User: What is the target, and where does the binder sit on it?

Reply: It is a DUF2283 domain-containing protein from Cyanophyceae. The site consists mostly of strands, with some loops, and mixes acidic side chains with aromatic and aliphatic ones.

User: The target sequence is: MNSIKYDPETDAAYLRIQDGNYIESEEISDGVILDYDENDNVIAVEFLGVSTLSPSHWQKLQSQLPAIAYGQLQAFFANPIHA

The starting nanobody is: EVQLVESGGGLVQAGGSLGLSCSASGLTFSSSHMGWYRQAPGKQREFVARITSFGTTHYADTVKGRFTISRDNAKNTVYLQMNSLKPEDTAVYYCSSLQPGLLTYWGQGTLVTVSS

In silico complex, binder last:
Amino acid sequence: MNSIKYDPETDAAYLRIQDGNYIESEEISDGVILDYDENDNVIAVEFLGVSTLSPSHWQKLQSQLPAIAYGQLQAFFANPIHA
Amino acid sequence: EVQLVESGGGLVQAGGSLGLSCSASGLTFSSSHMGWYRQAPGKQREFVARITSFGTTHYADTVKGRFTISRDNAKNTVYLQMNSLKPEDTAVYYCSSLQPGLLTYWGQGTLVTVSS
């Protein structure tokens, strides 16, 4: 049950993928961070400067994120309210 | 309780340099993404620089090559070194902290005035 938040003041977004206890993070590309639990499950994705991500950057994320998370992000940023 | 305290602001002549620091307490600094924003009178707060918990930096185009953000996790402190200052850099500079889950904290601000 995913949810996404966006803060226009910092241009940061947070997508919660699943429940879990945060243990560590990995910055997989500039401003895109995966949060993991103790079993290496991705529990959230953090975006810094999300409105400035290039189209090639977005396409690269498709191979780096769980498919359901990528689809939710595409749907979120296709919405005119958040574009 | 989270506190962000900026220091280092002041009056400086154009072409000069000034270093800002921001001490953080009440948060897990090593997992925090730290940033600097500024607000000139009558303008909206604007992004200046950020540094992720991993040390990756990003700068606004207007400050690239002149400003450097850095962090010292042992001191829970983030820095902004400002070189080649211009009058248009005059603003109140705010430290920010972004935690997982978009928990955002702001400092009180420190005034930087650049005179010609």

How do they meet?

Reply: All structures and binding outcomes here are computed, not measured. Numbering runs sequentially along each chain, not by an antibody scheme. In the binder's CDR1 loop, H33 hydrogen-bonds to target E46. In CDR2, R50 meets target L48, F54 lies against target S25 through E27, and T52 and T56 hydrogen-bond to E27. In CDR3, L102 rests on target K5, Y6 and A12 through Y14. Framework residues Y37 and W106 touch target T10.

User: L102F+T104S: good idea or bad idea for binding?

Reply: Neither, really. Predicted binding holds steady, and the start remains the running best. Phenylalanine keeps leucine's contacts and adds target D7. Position 104 grazes target D7 and T10 as threonine, and only D7 as serine.

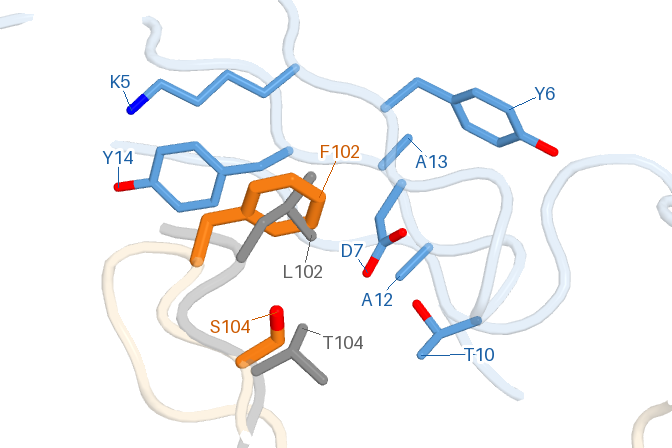
L102F+T104S near target K5, Y6, D7 and Y14, with old side chains gray, new ones orange and target residues blue. Here and below, any dashes link polar atoms that lie close in one sampled model; the text follows the consensus of the predictions, so the two can differ.

User: In the model, does F54L+T56D tighten or loosen the complex?

Reply: Neither; modelled binding is about the same, so neither change is kept. Leucine covers target S25 through E27, as phenylalanine does. Aspartate gives up a hydrogen bond to target E27 and puts a like charge beside it, while binder T52 shifts from E27 to target I33. The contacts don't explain why this costs so little.

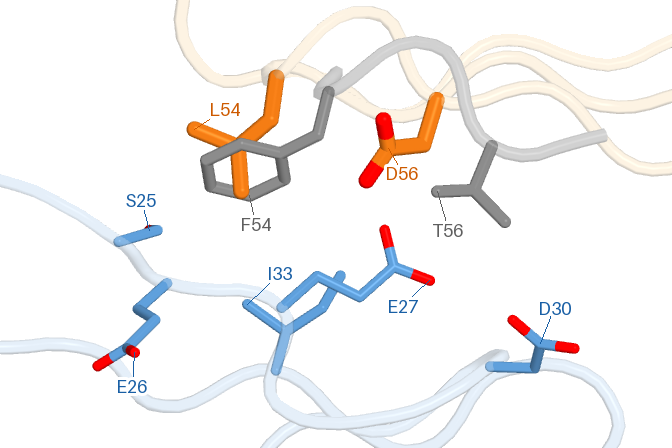
F54L+T56D beside target S25, E26 and E27.

User: Is binding preserved in the H33L+L98R variant?

Reply: No, it is predicted to fall, and the variant is dropped. Leucine cannot form histidine's hydrogen bond to target E46, and arginine puts a charge where L98 brushes nonpolar target A12 and L48. Either could hurt, but there is no reliable structure to check.

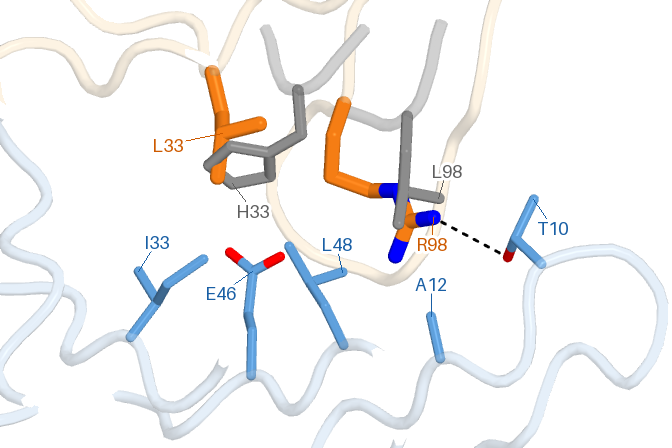
H33L+L98R with target A12, I33, E46 and L48.

User: Briefly: T56S+P100A and binding?

Reply: No real predicted effect, so the start stays. Serine retains a hydroxyl and the hydrogen bond to target E27, though it loses the packing. Alanine, like proline, only skims target Y14, D35 and E46.

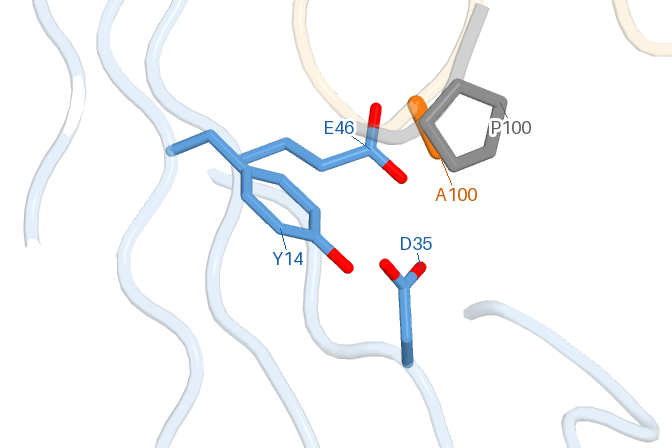
P100A near target Y14, D35 and E46.

User: With L98I+P100L, would the binder hold on more firmly?

Reply: Yes, more firmly in the prediction, and this becomes the running best. Both CDR3 positions trade glancing contacts for closer ones, I98 against target T10 and L100 against target Y22. Hydrogen bonds also appear from binder H58 to target D30 and from the binder's G101 backbone to target K5. A better-seated loop may explain the gain, though neither change can be credited alone.

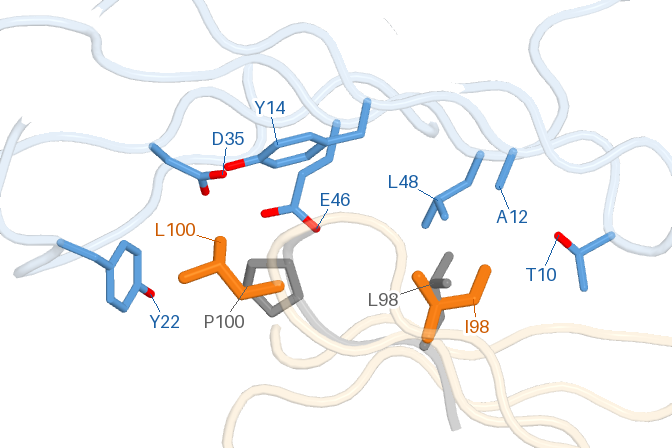
L98I+P100L with target T10, A12, Y14 and Y22.

User: Would swapping the running best for R50S+L102Y improve binding?

Reply: No, it is a large predicted setback and is discarded. In the running best, R50 forms a salt bridge with target D30, which serine cannot do. Tyrosine adds bulk and a hydroxyl where L102 nestles against target K5 through D7 and A12 through Y14. The variant's placement is too uncertain to separate these effects.

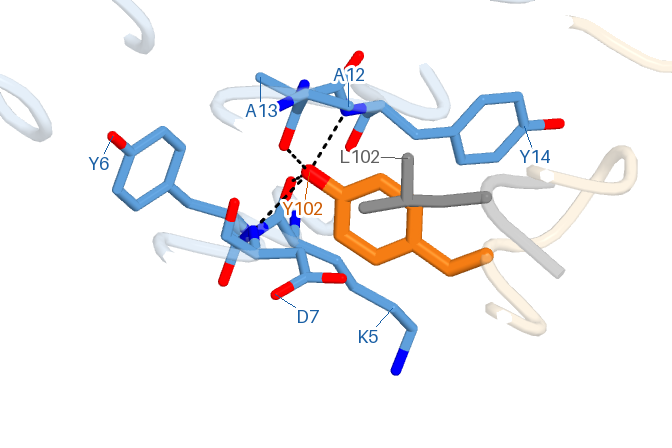
L102Y near target K5, Y6, D7 and Y14.

User: Is R50Y+T52R a good idea or a bad one?

Reply: A bad one by the prediction; binding drops sharply, and the running best stands. Tyrosine removes the charge facing target D30, and arginine may crowd the spot where the small T52 hydrogen-bonds to target E27. Both are inferences, as no dependable arrangement emerges.

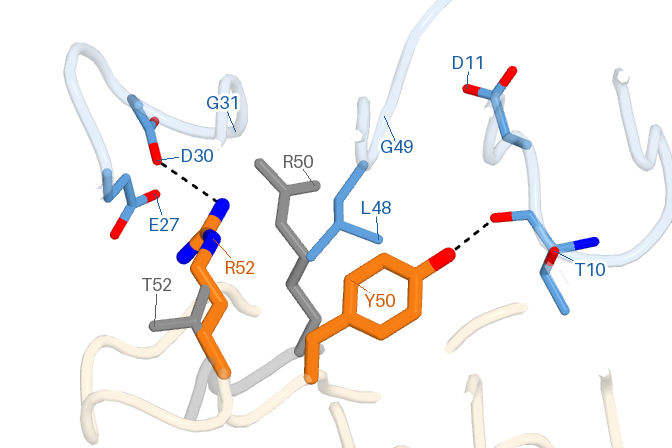
R50Y+T52R with target E27, D30 and L48.

User: Does S31R+L100R tighten or loosen the modelled complex?

Reply: It tightens the modelled complex, and both changes carry forward. S31 has no lasting contact, whereas R31 lies against target Y22. R100 keeps leucine's contact with Y22, reaches target D35 and E46, and hydrogen-bonds to target Y14, which binder L102 releases. Arginine plausibly suits this patch because its long chain can rest on aromatic rings while its charge approaches acids.

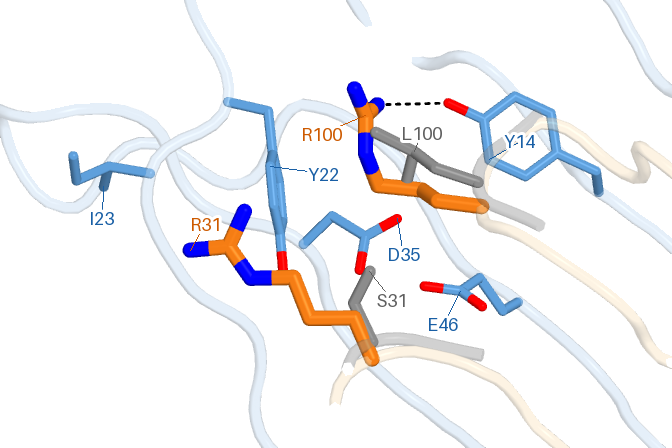
S31R+L100R with target Y14, Y22, D35 and E46.

User: Does binding survive G101A+L102R?

Reply: Predicted binding is greatly reduced, so neither change stays. Position 101 loses its backbone hydrogen bond to target K5, and position 102 leaves target K5 through D7, A12 and A13. Both new residues settle on target Y14 instead, suggesting that the loop tip is displaced.

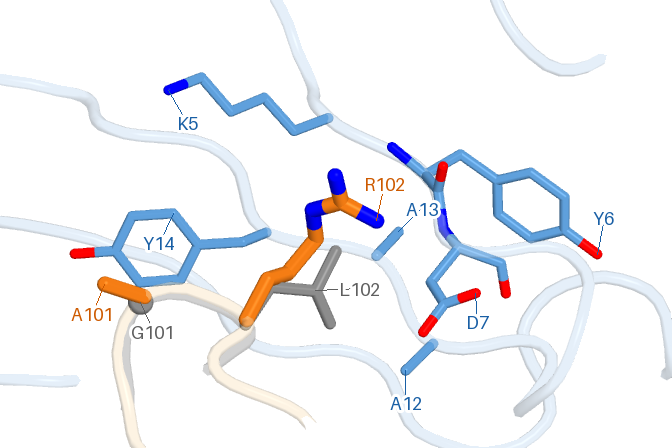
G101A+L102R near target K5, Y6, A12 and Y14.

User: In short, what does R50G+G101V do to binding?

Reply: It severely impairs predicted binding and is set aside. Glycine forfeits R50's salt bridge with target D30 and its packing and backbone hydrogen bond at target L48. V101 keeps the bond to target K5 and adds contact with target Y14, so losing arginine looks the likelier cause, though it isn't isolated.

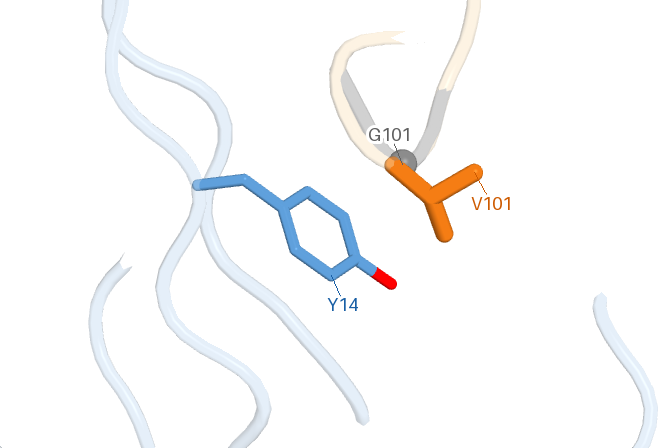
G101V beside target Y14.

User: Would R31H+R100A give a firmer hold?

Reply: No, a weaker one is expected, so both arginines stay. Histidine only grazes target Y22, where R31 sits closely. Alanine loses the hydrogen bond to target Y14 and scarcely reaches target D35 and E46. The shorter side chains seem unable to span this patch.

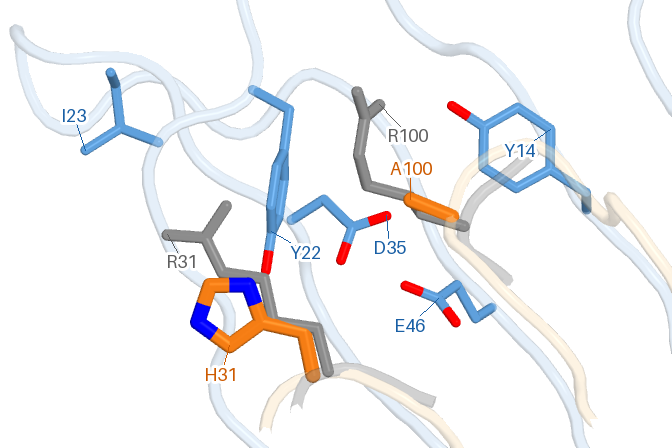
R31H+R100A with target Y14, Y22, D35 and E46.

User: Would I98H+R100W be an improvement on the running best?

Reply: No, the model predicts a major setback, and it is not kept. H98 retains isoleucine's contacts with target T10 and L48, adding target A12 and a hydrogen bond to T10. Tryptophan, however, replaces R100's network with faint contacts to target Y14 and E46. Bulk alone apparently cannot stand in for arginine.

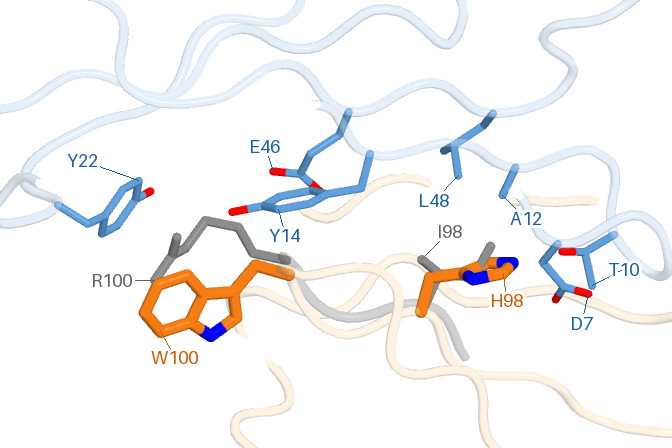
I98H+R100W near target T10, Y14, E46 and L48.

User: F54L+H58K: good or bad for binding?

Reply: Good; predicted affinity rises, making this the running best. Lysine turns histidine's hydrogen bond with target D30 into a salt bridge, alongside that of binder R50. L54 still covers target S25 through E27, while binder T52 leaves E27 and takes over F54's contact with target I33. Binder W106 gains a hydrogen bond to target E9. The new charge pair is a plausible cause, since F54L also appears in an earlier neutral variant, but neither change is tested alone.

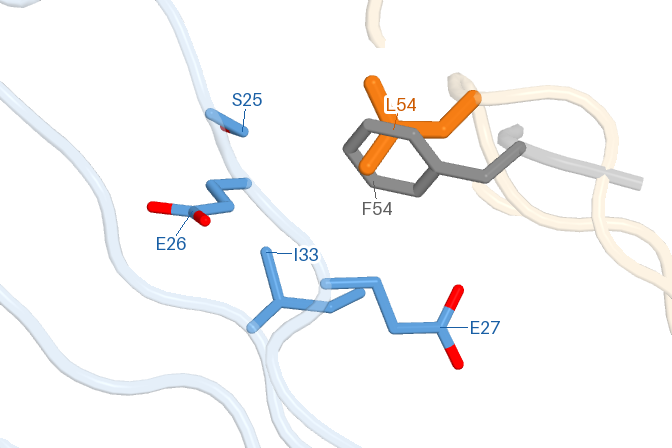
F54L with target S25, E26, E27 and I33.

User: Is the complex tighter or looser with R50N+T104N?

Reply: Much looser in the model, so the running best holds. N104 exchanges threonine's packing on target D7 and T10 for hydrogen bonds to both. But the short, neutral N50 hardly reaches target L48, and target D30 loses its salt bridges to both binder positions, 50 and 58, which probably outweighs the new bonds.

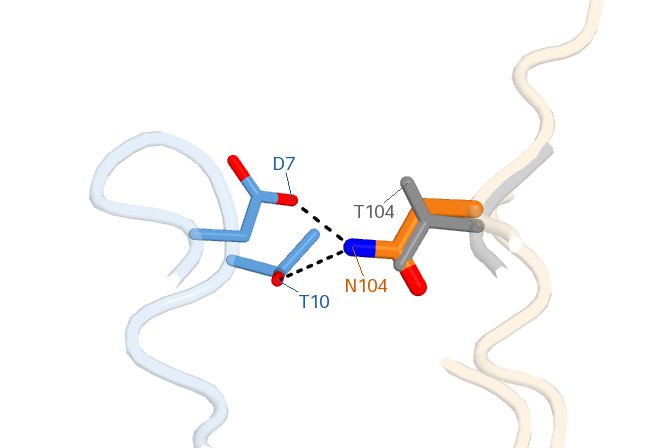
T104N beside target D7 and T10.

User: Does H33Q+R100D preserve binding?

Reply: No, computed binding falls steeply, and the variant is dropped. It has no trustworthy pose, but aspartate would bring negative charge toward target D35 and E46 in place of an arginine that engages target Y14 and Y22. Glutamine may also fail to reproduce H33's hydrogen bond to E46.

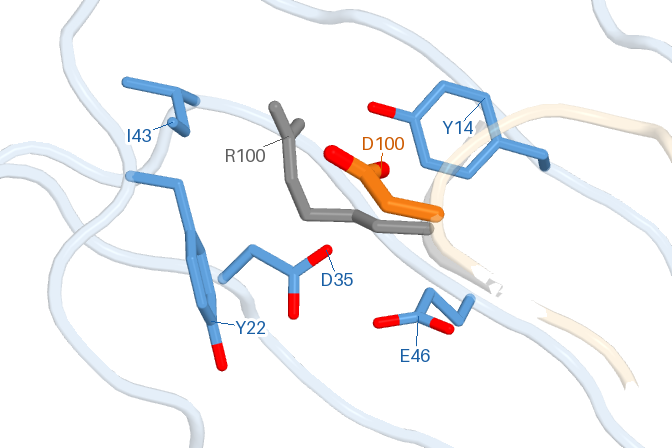
R100D laid onto the earlier design's pose, near target Y14, Y22, D35 and E46.

User: Briefly: R50K+L54P and binding?

Reply: It strongly impairs predicted binding and is not adopted. Lysine stays against target L48 and hydrogen-bonds to its backbone, but lacks arginine's salt bridge with target D30, so charge alone may not suffice. Proline loses nearly all of leucine's contact with target S25 through E27 and could also constrain the loop.

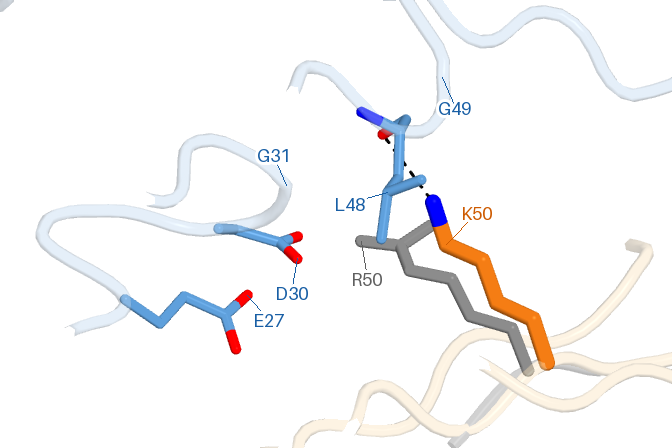
R50K near target E27, D30 and L48.

User: Would the binder grip more firmly with T52Y+L54N?

Reply: No, far less firmly by the prediction, so both changes are left behind. Tyrosine may be too large where T52 meets target I33, and asparagine may cover target S25 through E27 less well than leucine. The model cannot place this variant with confidence, so both ideas are tentative.

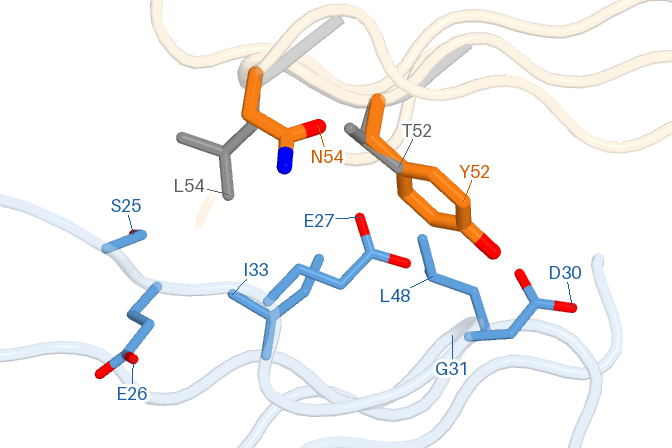
T52Y+L54N laid onto the earlier design's pose, near target S25, E26, E27 and I33.

User: Would moving to L54W+G101R improve on the running best?

Reply: No, it is a large computed setback and is passed over. Tryptophan trades leucine's contact with target E26 for target I33 and hydrogen-bonds to target E27. R101 leans on target Y14 and loses glycine's backbone bond to target K5. Binder R31, T52 and T56 also lose packing, suggesting that the added bulk disturbs the wider fit.

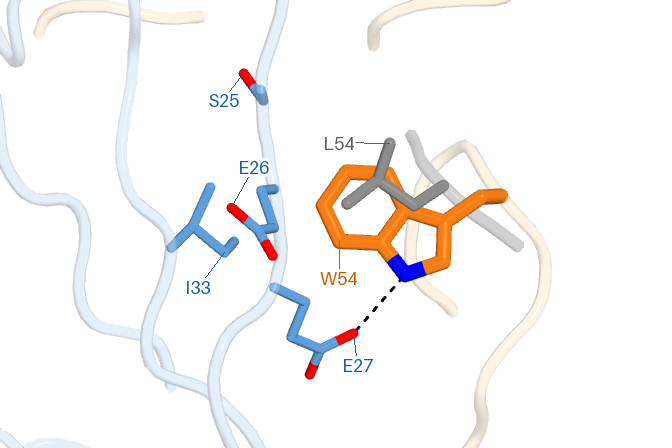
L54W with target S25, E26, E27 and I33.

User: T56Q+R100L: good idea or bad idea?

Reply: Bad idea in the model; binding drops, and the running best is unchanged. Glutamine still touches target E27 and leucine still touches target Y22, but T56's hydrogen bond to E27 and R100's to target Y14 are gone. A regained bond from binder T52 to E27 apparently doesn't compensate.

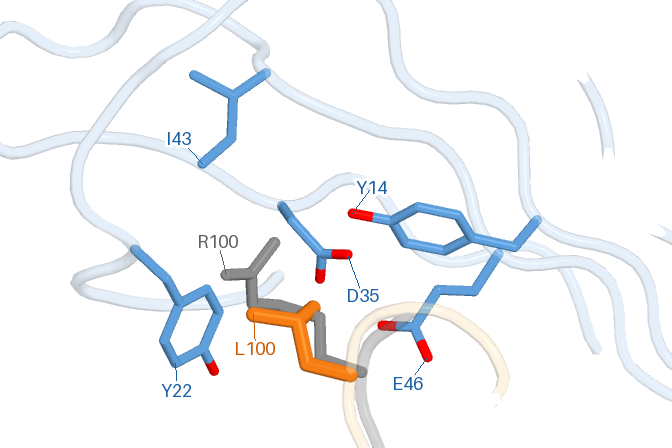
R100L near target Y14, Y22, D35 and E46.

User: Which design is best overall?

Reply: The one carrying S31R+F54L+H58K+L98I+P100R. It is predicted to bind far better than the start, with moderate confidence in its modelled interface.

Its sequence is: EVQLVESGGGLVQAGGSLGLSCSASGLTFSRSHMGWYRQAPGKQREFVARITSLGTTKYADTVKGRFTISRDNAKNTVYLQMNSLKPEDTAVYYCSSIQRGLLTYWGQGTLVTVSS

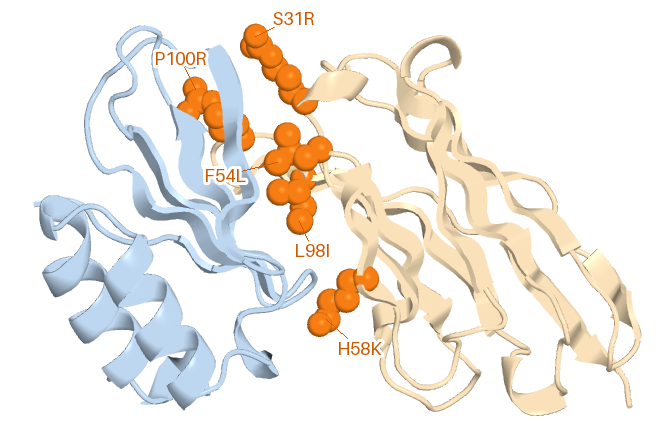
The whole final complex, with the target pale blue, the binder pale orange and side chains that differ from the start as orange spheres.

User: What does this target want from a binder?

Reply: The predictions favor positive side chains that reach its acids and tyrosines, although the changes come in pairs, so each position's role is inferred. Binder R50 and K58 pair with target D30, and every variant replacing R50, even with lysine, fares far worse. R100 engages target Y14 and Y22, with binder R31 also on Y22.

They also favor hydrophobic packing: leucine or phenylalanine at binder position 54 along target S25 through E27, either residue at 102 beside target Y6 and A12, and isoleucine at 98 against target T10. For hydrogen bonds, they favor histidine at 33 facing target E46, a small hydroxyl side chain at 56 facing target E27, though aspartate is tolerated, and glycine at 101, whose backbone meets target K5.

In the binder, the predictions argue against replacing R50 or H33, exchanging R100 for a shorter, acidic or aromatic residue, enlarging T52 or G101, and placing proline or asparagine at 54 or arginine or tyrosine at 102.